# Designing a minibinder for a DUF7660 family protein

The target is a DUF7660 family protein from Tenacibaculum.

Target sequence: MIDIKEINKMEKKEDFTNFISLLIKSYDNSSNWENKNLKDYLEGLGSWIEDMDGFFENMNIDKPENINWKFIAMALSAATVYE

Starting binder: SREQAIKDLEKAIEVLQRLKRLAKEGKLDVAELDRLLNKMGKEQRKALTKLIVARIKALEAKGPLSKQEAEDLAALKIIFYSKKGLAAQRMNNQ

Predicted structure:
């Protein structure tokens, strides 16, 4: 089970590689993925990223913290279901 | 096909109008959204998301909004946040 709270605690590269293993298992183990082929998954990923930016007021947060292991893992997890 | 894309868009517009009514009435939550989306096909759900985002962007890009436009924008944001909540729920069921 991939828990959003555990994603938000992610700090290290090892946390991310463990997350990827869990994500793969969620696909193999009759997961509730909505985006089950590569094209749908990539579209979901792109749409999630685009939609995040489209609804935030521009809070100018220093850029590296917005793109870190937890940001990437959250996007990859959302891409399994975001339509 | 082009005909199917038009039908998918028409369905998405129909569902959006229903979602806006539910949001304005305070009757939209994640469970209700989930139920309505499950009656839609995959391409229809994608079309609905694109329509919601495009309408929000258009209204936010306008100058001063009429009362009706402001109410529509608020309803669209409720729908969008419900979609985020549903996505979070589905992610946790992985």
């Amino acid at each position: 089970m991939i828990d959003i709270k555990e994603i938000n605690k992610m700090e290290k590269k090892e946390d991310f590689t463990n997350f990827i293993s869990l994500l793969i298992k969620s696909y193999d183990n009759s997961s509730n993925w909505e985006n089950k082929n590569l094209k749908d998954y990539l579209e979901g990923l792109g749409s999630w990223i685009e939609d995040m930016d489209g609804f935030f007021e521009n809070m100018n947060i220093d850029k590296p913290e917005n793109i870190n292991w937890k940001f990437i893992a959250m996007a990859l997890s959302a891409a399994t279901v975001y339509e | 096909s082009r005909e199917q894309a038009i039908k998918d868009l028409e369905k998405a517009i129909e569902v959006l109008q229903r979602l806006k009514r539910l949001a304005k009435e305070g009757k939209l939550d994640v469970a209700e959204l989930d139920r309505l989306l499950n009656k839609m096909g995959k391409e229809q759900r994608k079309a609905l998301t694109k329509l919601i985002v495009a309408r929000i962007k258009a209204l936010e890009a306008k100058g001063p909004l009429s009362k009706q436009e402001a109410e529509d924008l608020a309803a669209l944001k409720i729908i969008f946040y419900s979609k985020k909540g549903l996505a979070a729920q589905r992610m946790n069921n992985q």

All structures and outcomes here are computed predictions, not experimental measurements.

## Trial 1: R90L

Binder R90, in helix 4, lies against target E34 and V81 and forms a salt bridge with E83. What happens with leucine?

Result: Predicted affinity falls sharply, and no reliable bound arrangement emerges. Pairing with the target's acidic last residue probably matters.

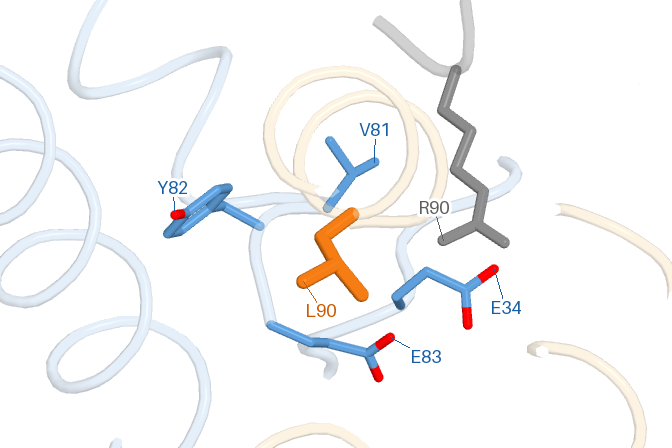
R90L laid onto the parent's pose, with the old side chain gray, the new one orange, and target E34, V81, Y82 and E83 blue. These views use one predicted model apiece and draw its polar contacts as dashes; the text follows the consensus of the predictions, so the two can differ.

## Trial 2: Y81K

Binder Y81, in helix 4, makes no consistent target contact. Does lysine change anything?

Result: Predicted affinity rises, and this variant becomes the parent, the design that receives the next edit. K81 only grazes target N58, so contacts leave the gain unexplained.

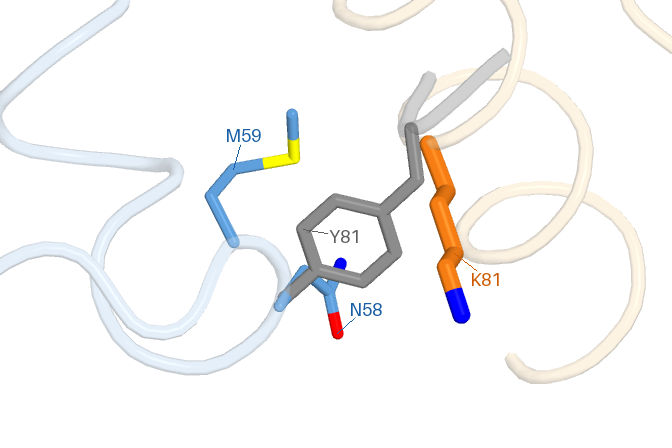
Y81K with target N58 and M59.

## Trial 3: M91S

Binder M91, in helix 4, rests on target I4, S77 and A78 in the starting design. How does serine fare?

Result: Computed binding goes down steeply, and the binder's placement becomes uncertain. Serine is probably too small and polar for this largely nonpolar patch.

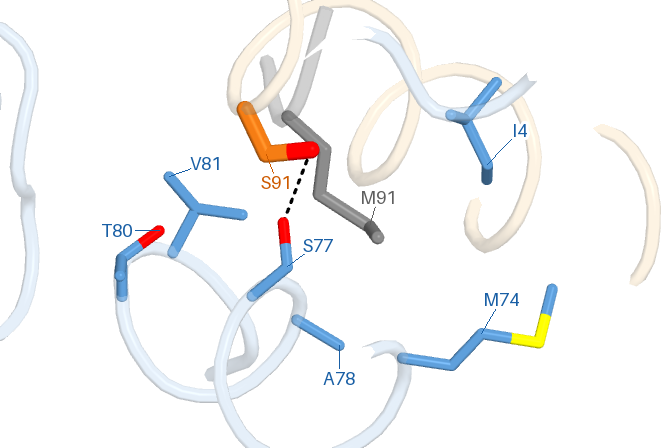
M91S with target I4, M74, S77 and A78.

## Trial 4: K83Y

Binder K83, in helix 4, hydrogen-bonds to the backbone of target E83. What does tyrosine do here?

Result: Predicted affinity is about the same, and the parent stays. Y83 has no lasting target contact, while binder K81 gains a hydrogen bond to target N58. The lost bond may be dispensable or offset.

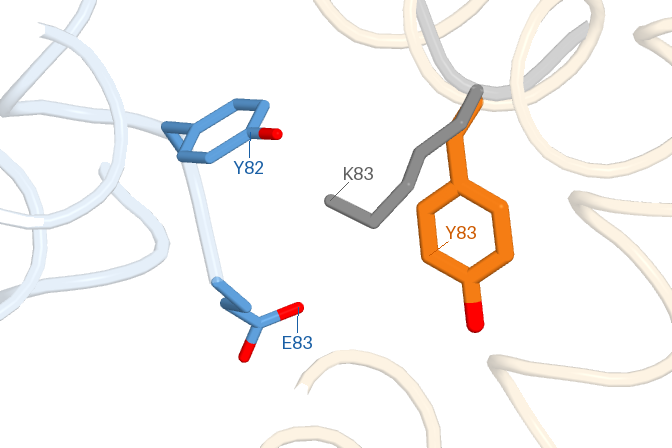
K83Y with target Y82 and E83.

## Trial 5: G85S

Binder G85, in helix 4, just brushes target M59. What follows from serine?

Result: The variant is predicted to bind more tightly and becomes the parent. Binder S85 and K81 both hydrogen-bond to target N58, although binder K57 loses its salt bridge to target E50. The new bonds may help, as may replacing a flexible glycine within a helix.

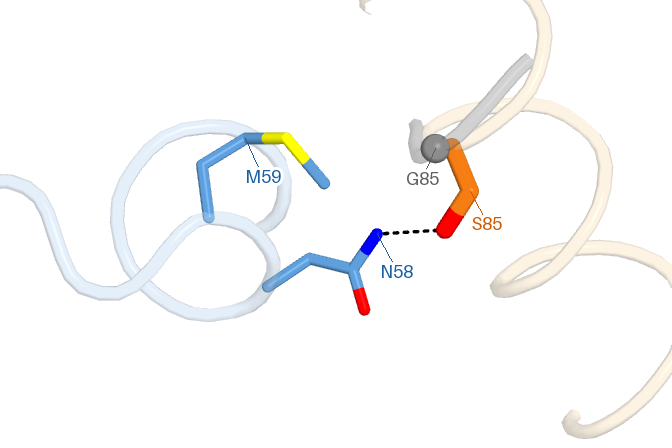
G85S with target N58 and M59.

## Trial 6: K42N

Binder K42, in helix 3, hydrogen-bonds to target N35 and the E34 backbone, touches D40 and forms a salt bridge with E83. How does asparagine compare?

Result: Predicted affinity is far lower, with no dependable model of the complex. A short, neutral side chain probably cannot span this acidic site.

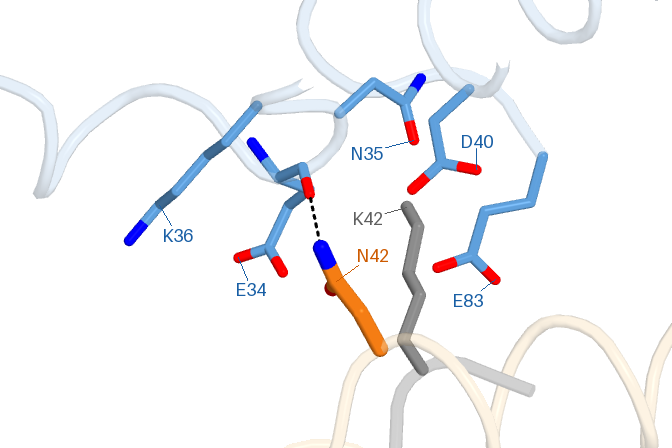
K42N with target E34, N35, D40 and E83.

## Trial 7: K84M

Binder K84, in helix 4, sits against target G54 and F55. What about methionine?

Result: The edit is predicted to stabilize the complex and is carried forward. M84 keeps those neighbors and adds target N58 and Y82, while binder K50 gains bonds to target S47 and E50. An uncharged chain plausibly suits the aromatic surroundings better.

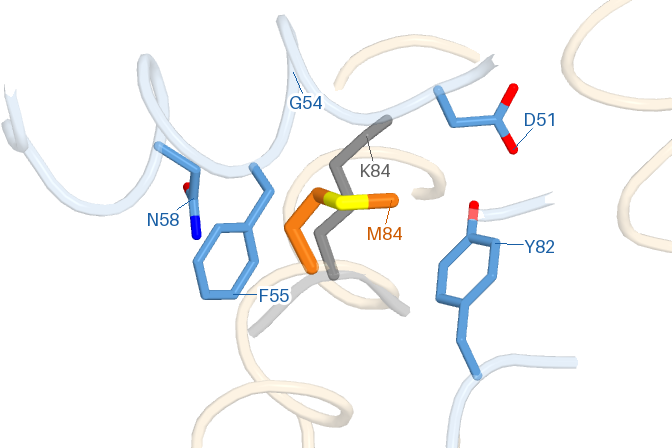
K84M with target G54, F55, N58 and Y82.

## Trial 8: L36I

Binder L36, in helix 2, has no regular partner on the target. Does isoleucine make a difference?

Result: Computed binding holds level, so the parent stays. I36 also lies off the interface. Binder K50 loses its bonds to target S47 and E50, suggesting that they contribute little.

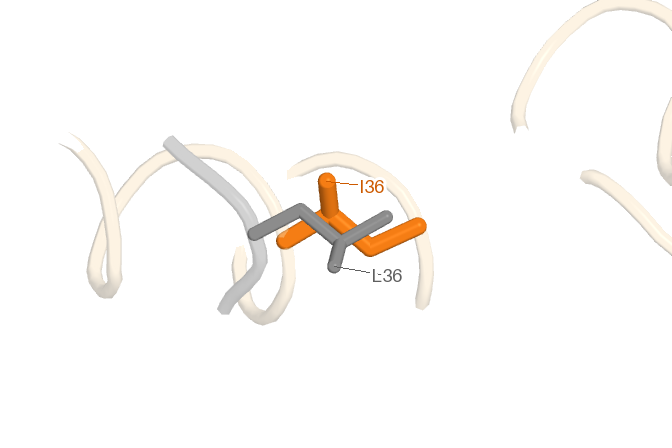
L36I, with no target residue close enough to draw.

## Trial 9: A87F

Binder A87, in helix 4, lightly contacts target V81 and Y82. What does phenylalanine bring?

Result: Predicted affinity falls a long way. The ring meets target W48, A78, V81 and Y82, but binder E60 now lies near the like-charged target E57. The added bulk may force the partners into a poorer fit.

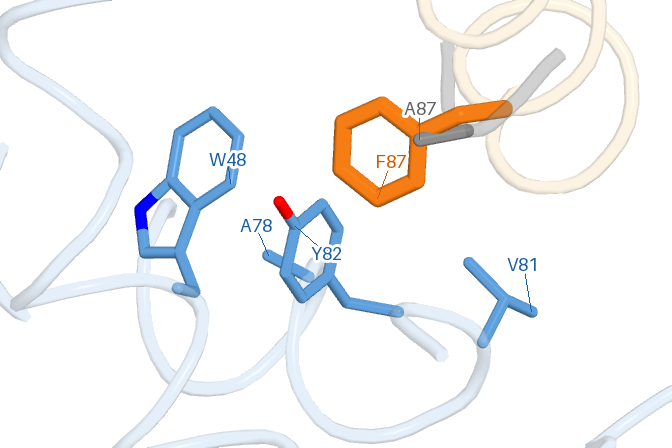
A87F with target W48, A78, V81 and Y82.

## Trial 10: N92I

Binder N92, late in helix 4, leans on target I4 and hydrogen-bonds to its backbone. How does isoleucine do?

Result: This variant is predicted to bind more weakly. I92 merely skims target M1 and I2. Its side chain cannot make the backbone bond, a likely cause.

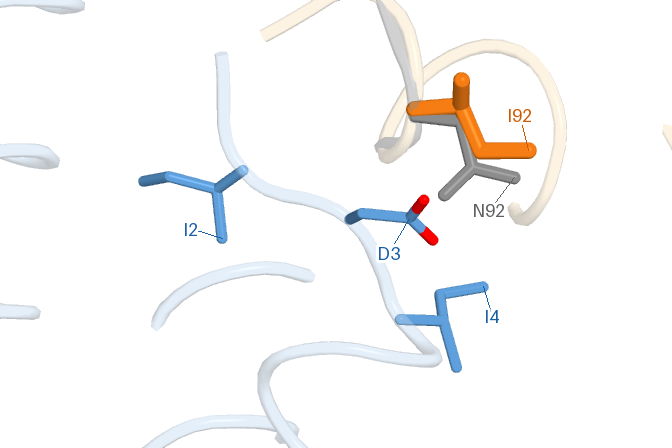
N92I with target I2, D3 and I4.

## Trial 11: N92W

And if tryptophan replaces binder N92, the partner of target I4?

Result: The edit is predicted to destabilize the complex greatly. W92 contacts target I4 and M59, but the backbone bond is gone and binder M91 loses touch with target I4. Nonpolar bulk apparently cannot substitute for that bond.

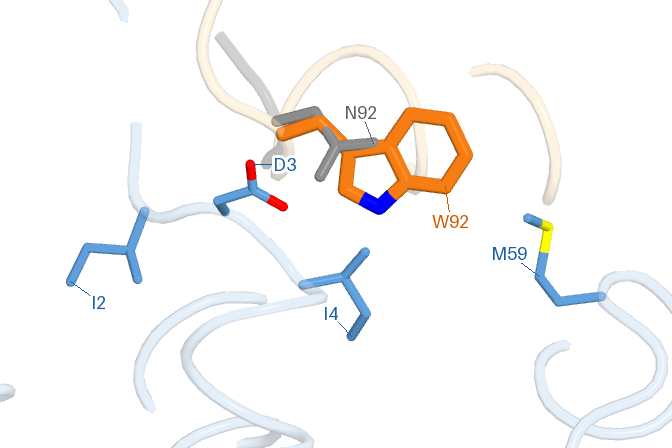
N92W with target I2, D3, I4 and M59.

## Trial 12: T49V

Binder T49, in helix 3, touches target Y82 and E83 and hydrogen-bonds to the latter's backbone. What happens with valine?

Result: Predicted affinity hardly moves, and the edit is not kept. V49 still rests on target E83 without the bond, so the hydroxyl seems optional.

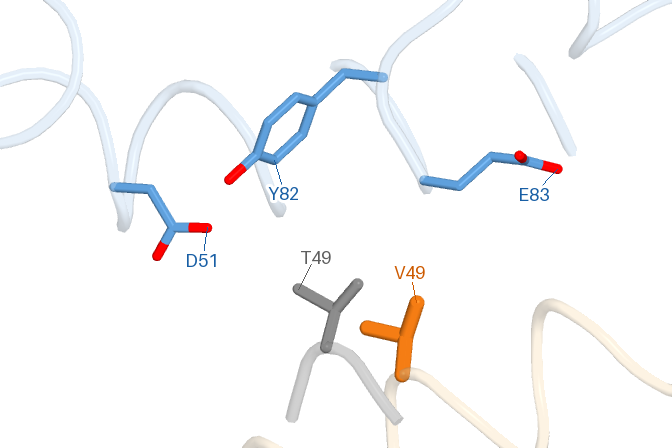
T49V with target D51, Y82 and E83.

## Trial 13: G41E

Binder G41, in the loop before helix 3, makes no persistent target contact. What is the effect of glutamate?

Result: Computed binding is essentially unchanged, and the parent stays. E41 finds no target partner either, which may be why its charge is tolerated.

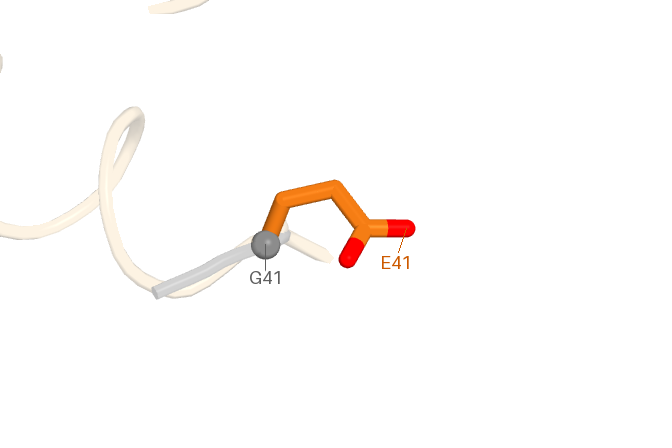
G41E, with no target residue near enough to show.

## Trial 14: M84S

Binder M84 lies among target G54, F55, N58 and Y82. How does serine compare?

Result: Predicted affinity is similar, and methionine stays. S84 touches target F55, N58 and M59 and hydrogen-bonds to N58. That bond may offset lost packing, or the earlier gain may have come mainly from removing lysine.

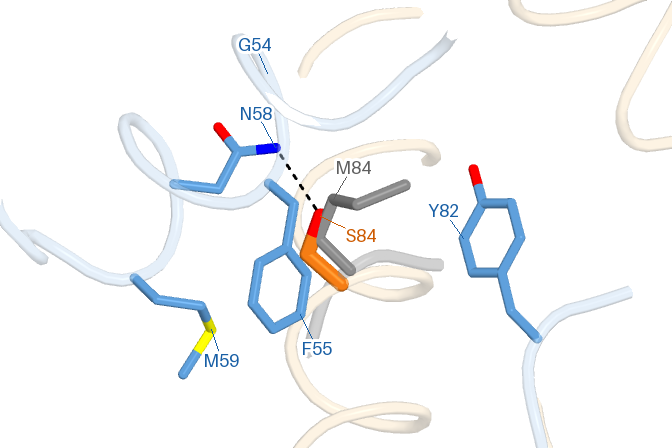
M84S with target G54, F55, N58, M59 and Y82.

## Trial 15: K42L

Binder K42 bonds to target E34, N35 and E83. What does leucine do in its place?

Result: Computed binding goes down. L42 lies against target D40 and E83 but makes none of the polar bonds. This remaining contact may explain why leucine costs less than asparagine, though their parents differ.

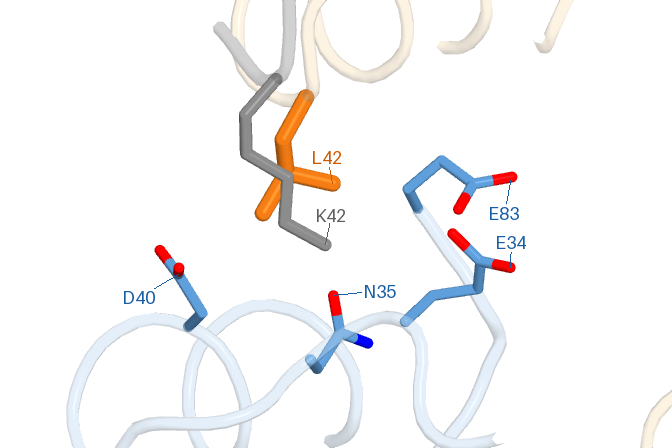
K42L with target E34, N35, D40 and E83.

## Trial 16: E43K

Binder E43, in helix 3, sits near the like-charged target D40. What comes of reversing its charge with lysine?

Result: Predicted affinity stays about level, and the parent is retained. The like-charge pairing disappears, but K43 gains no steady partner. Any repulsion is probably minor.

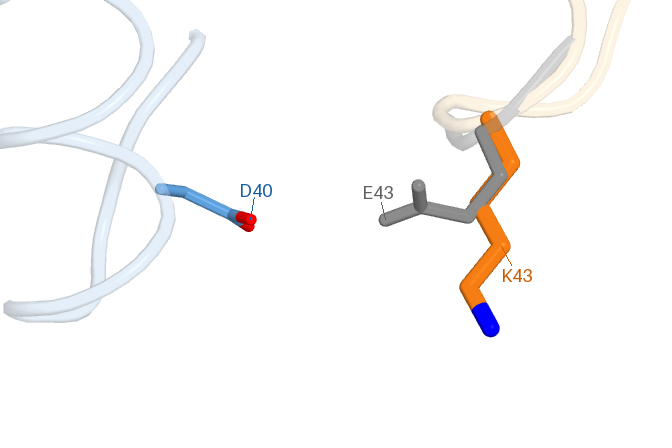
E43K with target D40.

## Trial 17: M91F

In the parent, binder M91 nestles among target I4, F55, M74, S77 and A78. How does phenylalanine fare?

Result: The variant is predicted to bind far more weakly. F91 retains only target S77 and A78. Taken with serine, this suggests that the site needs a chain that is flexible as well as nonpolar.

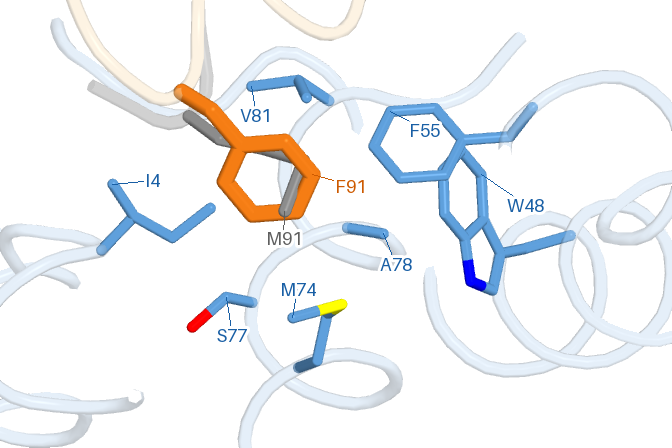
M91F with target I4, F55, M74, S77 and A78.

## Trial 18: T49K

Binder T49 contacts target Y82 and E83. What if it becomes lysine?

Result: There is no clear change in predicted affinity, so threonine stays. K49 forms salt bridges with target E50 and D51 and a hydrogen bond with S47, but loses the bond to the E83 backbone. The cost of drawing charges out of water may cancel the gains.

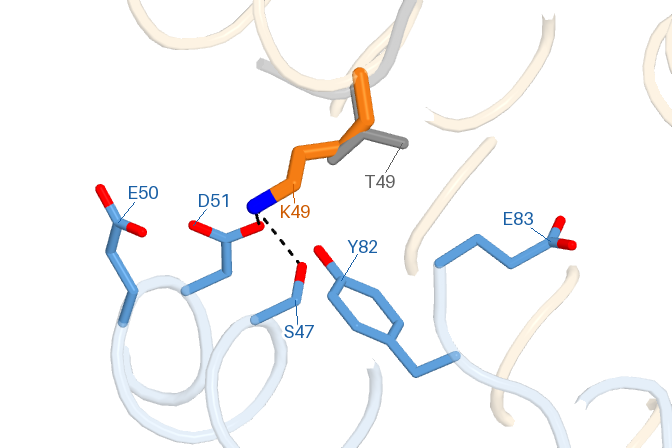
T49K with target S47, E50, D51, Y82 and E83.

## Trial 19: N92V

Binder N92 bonds to the backbone of target I4. What does valine do there?

Result: Predicted affinity is much lower. V92 rests only on target M1. As with isoleucine and tryptophan, the missing backbone bond is the likely reason.

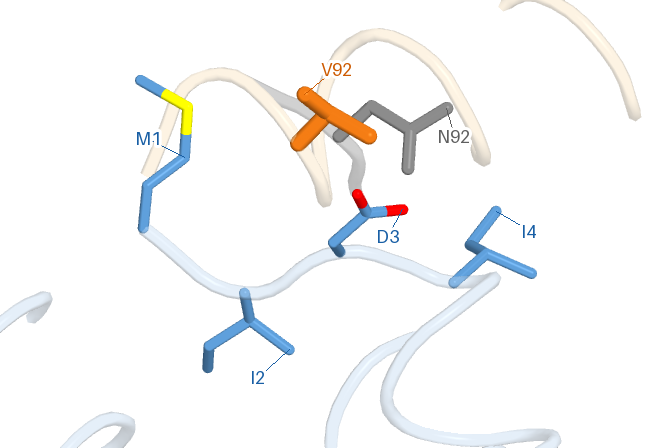
N92V with target M1, I2, D3 and I4.

## What this target wants from a binder

The best design comes from trial 7 and carries Y81K, K84M and G85S. Its predicted affinity is far higher than the starting binder's, and its interface is modelled with confidence.

Final binder: SREQAIKDLEKAIEVLQRLKRLAKEGKLDVAELDRLLNKMGKEQRKALTKLIVARIKALEAKGPLSKQEAEDLAALKIIFKSKMSLAAQRMNNQ

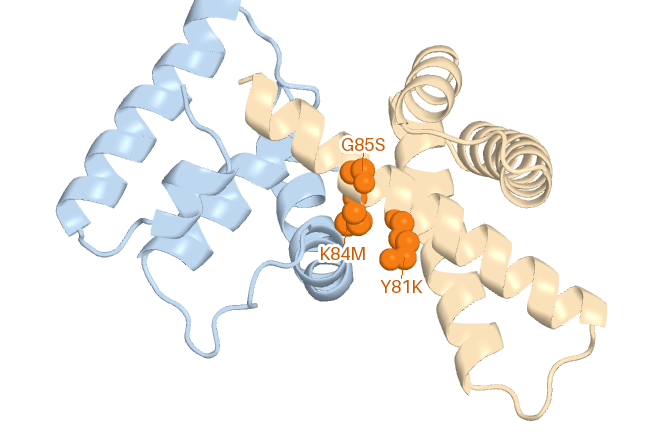
The final complex, with the target pale blue, the binder pale orange and the side chains changed from the start as orange spheres.

The predictions favor long, positive side chains at binder K42 and R90, facing target E34 and E83. They also favor flexible, nonpolar M91 against the patch around target I4 and A78, and the amide of binder N92 on the target's I4 backbone. Near target F55 and N58, the preferred binder residues are lysine at 81, uncharged methionine or serine at 84, and serine at 85.

Binder positions 36, 41, 43, 49 and 83 tolerate the edits tried without benefit. The predictions argue against neutral residues at binder 42 or 90, a bulky ring at 87, serine or phenylalanine at 91, and nonpolar residues at 92.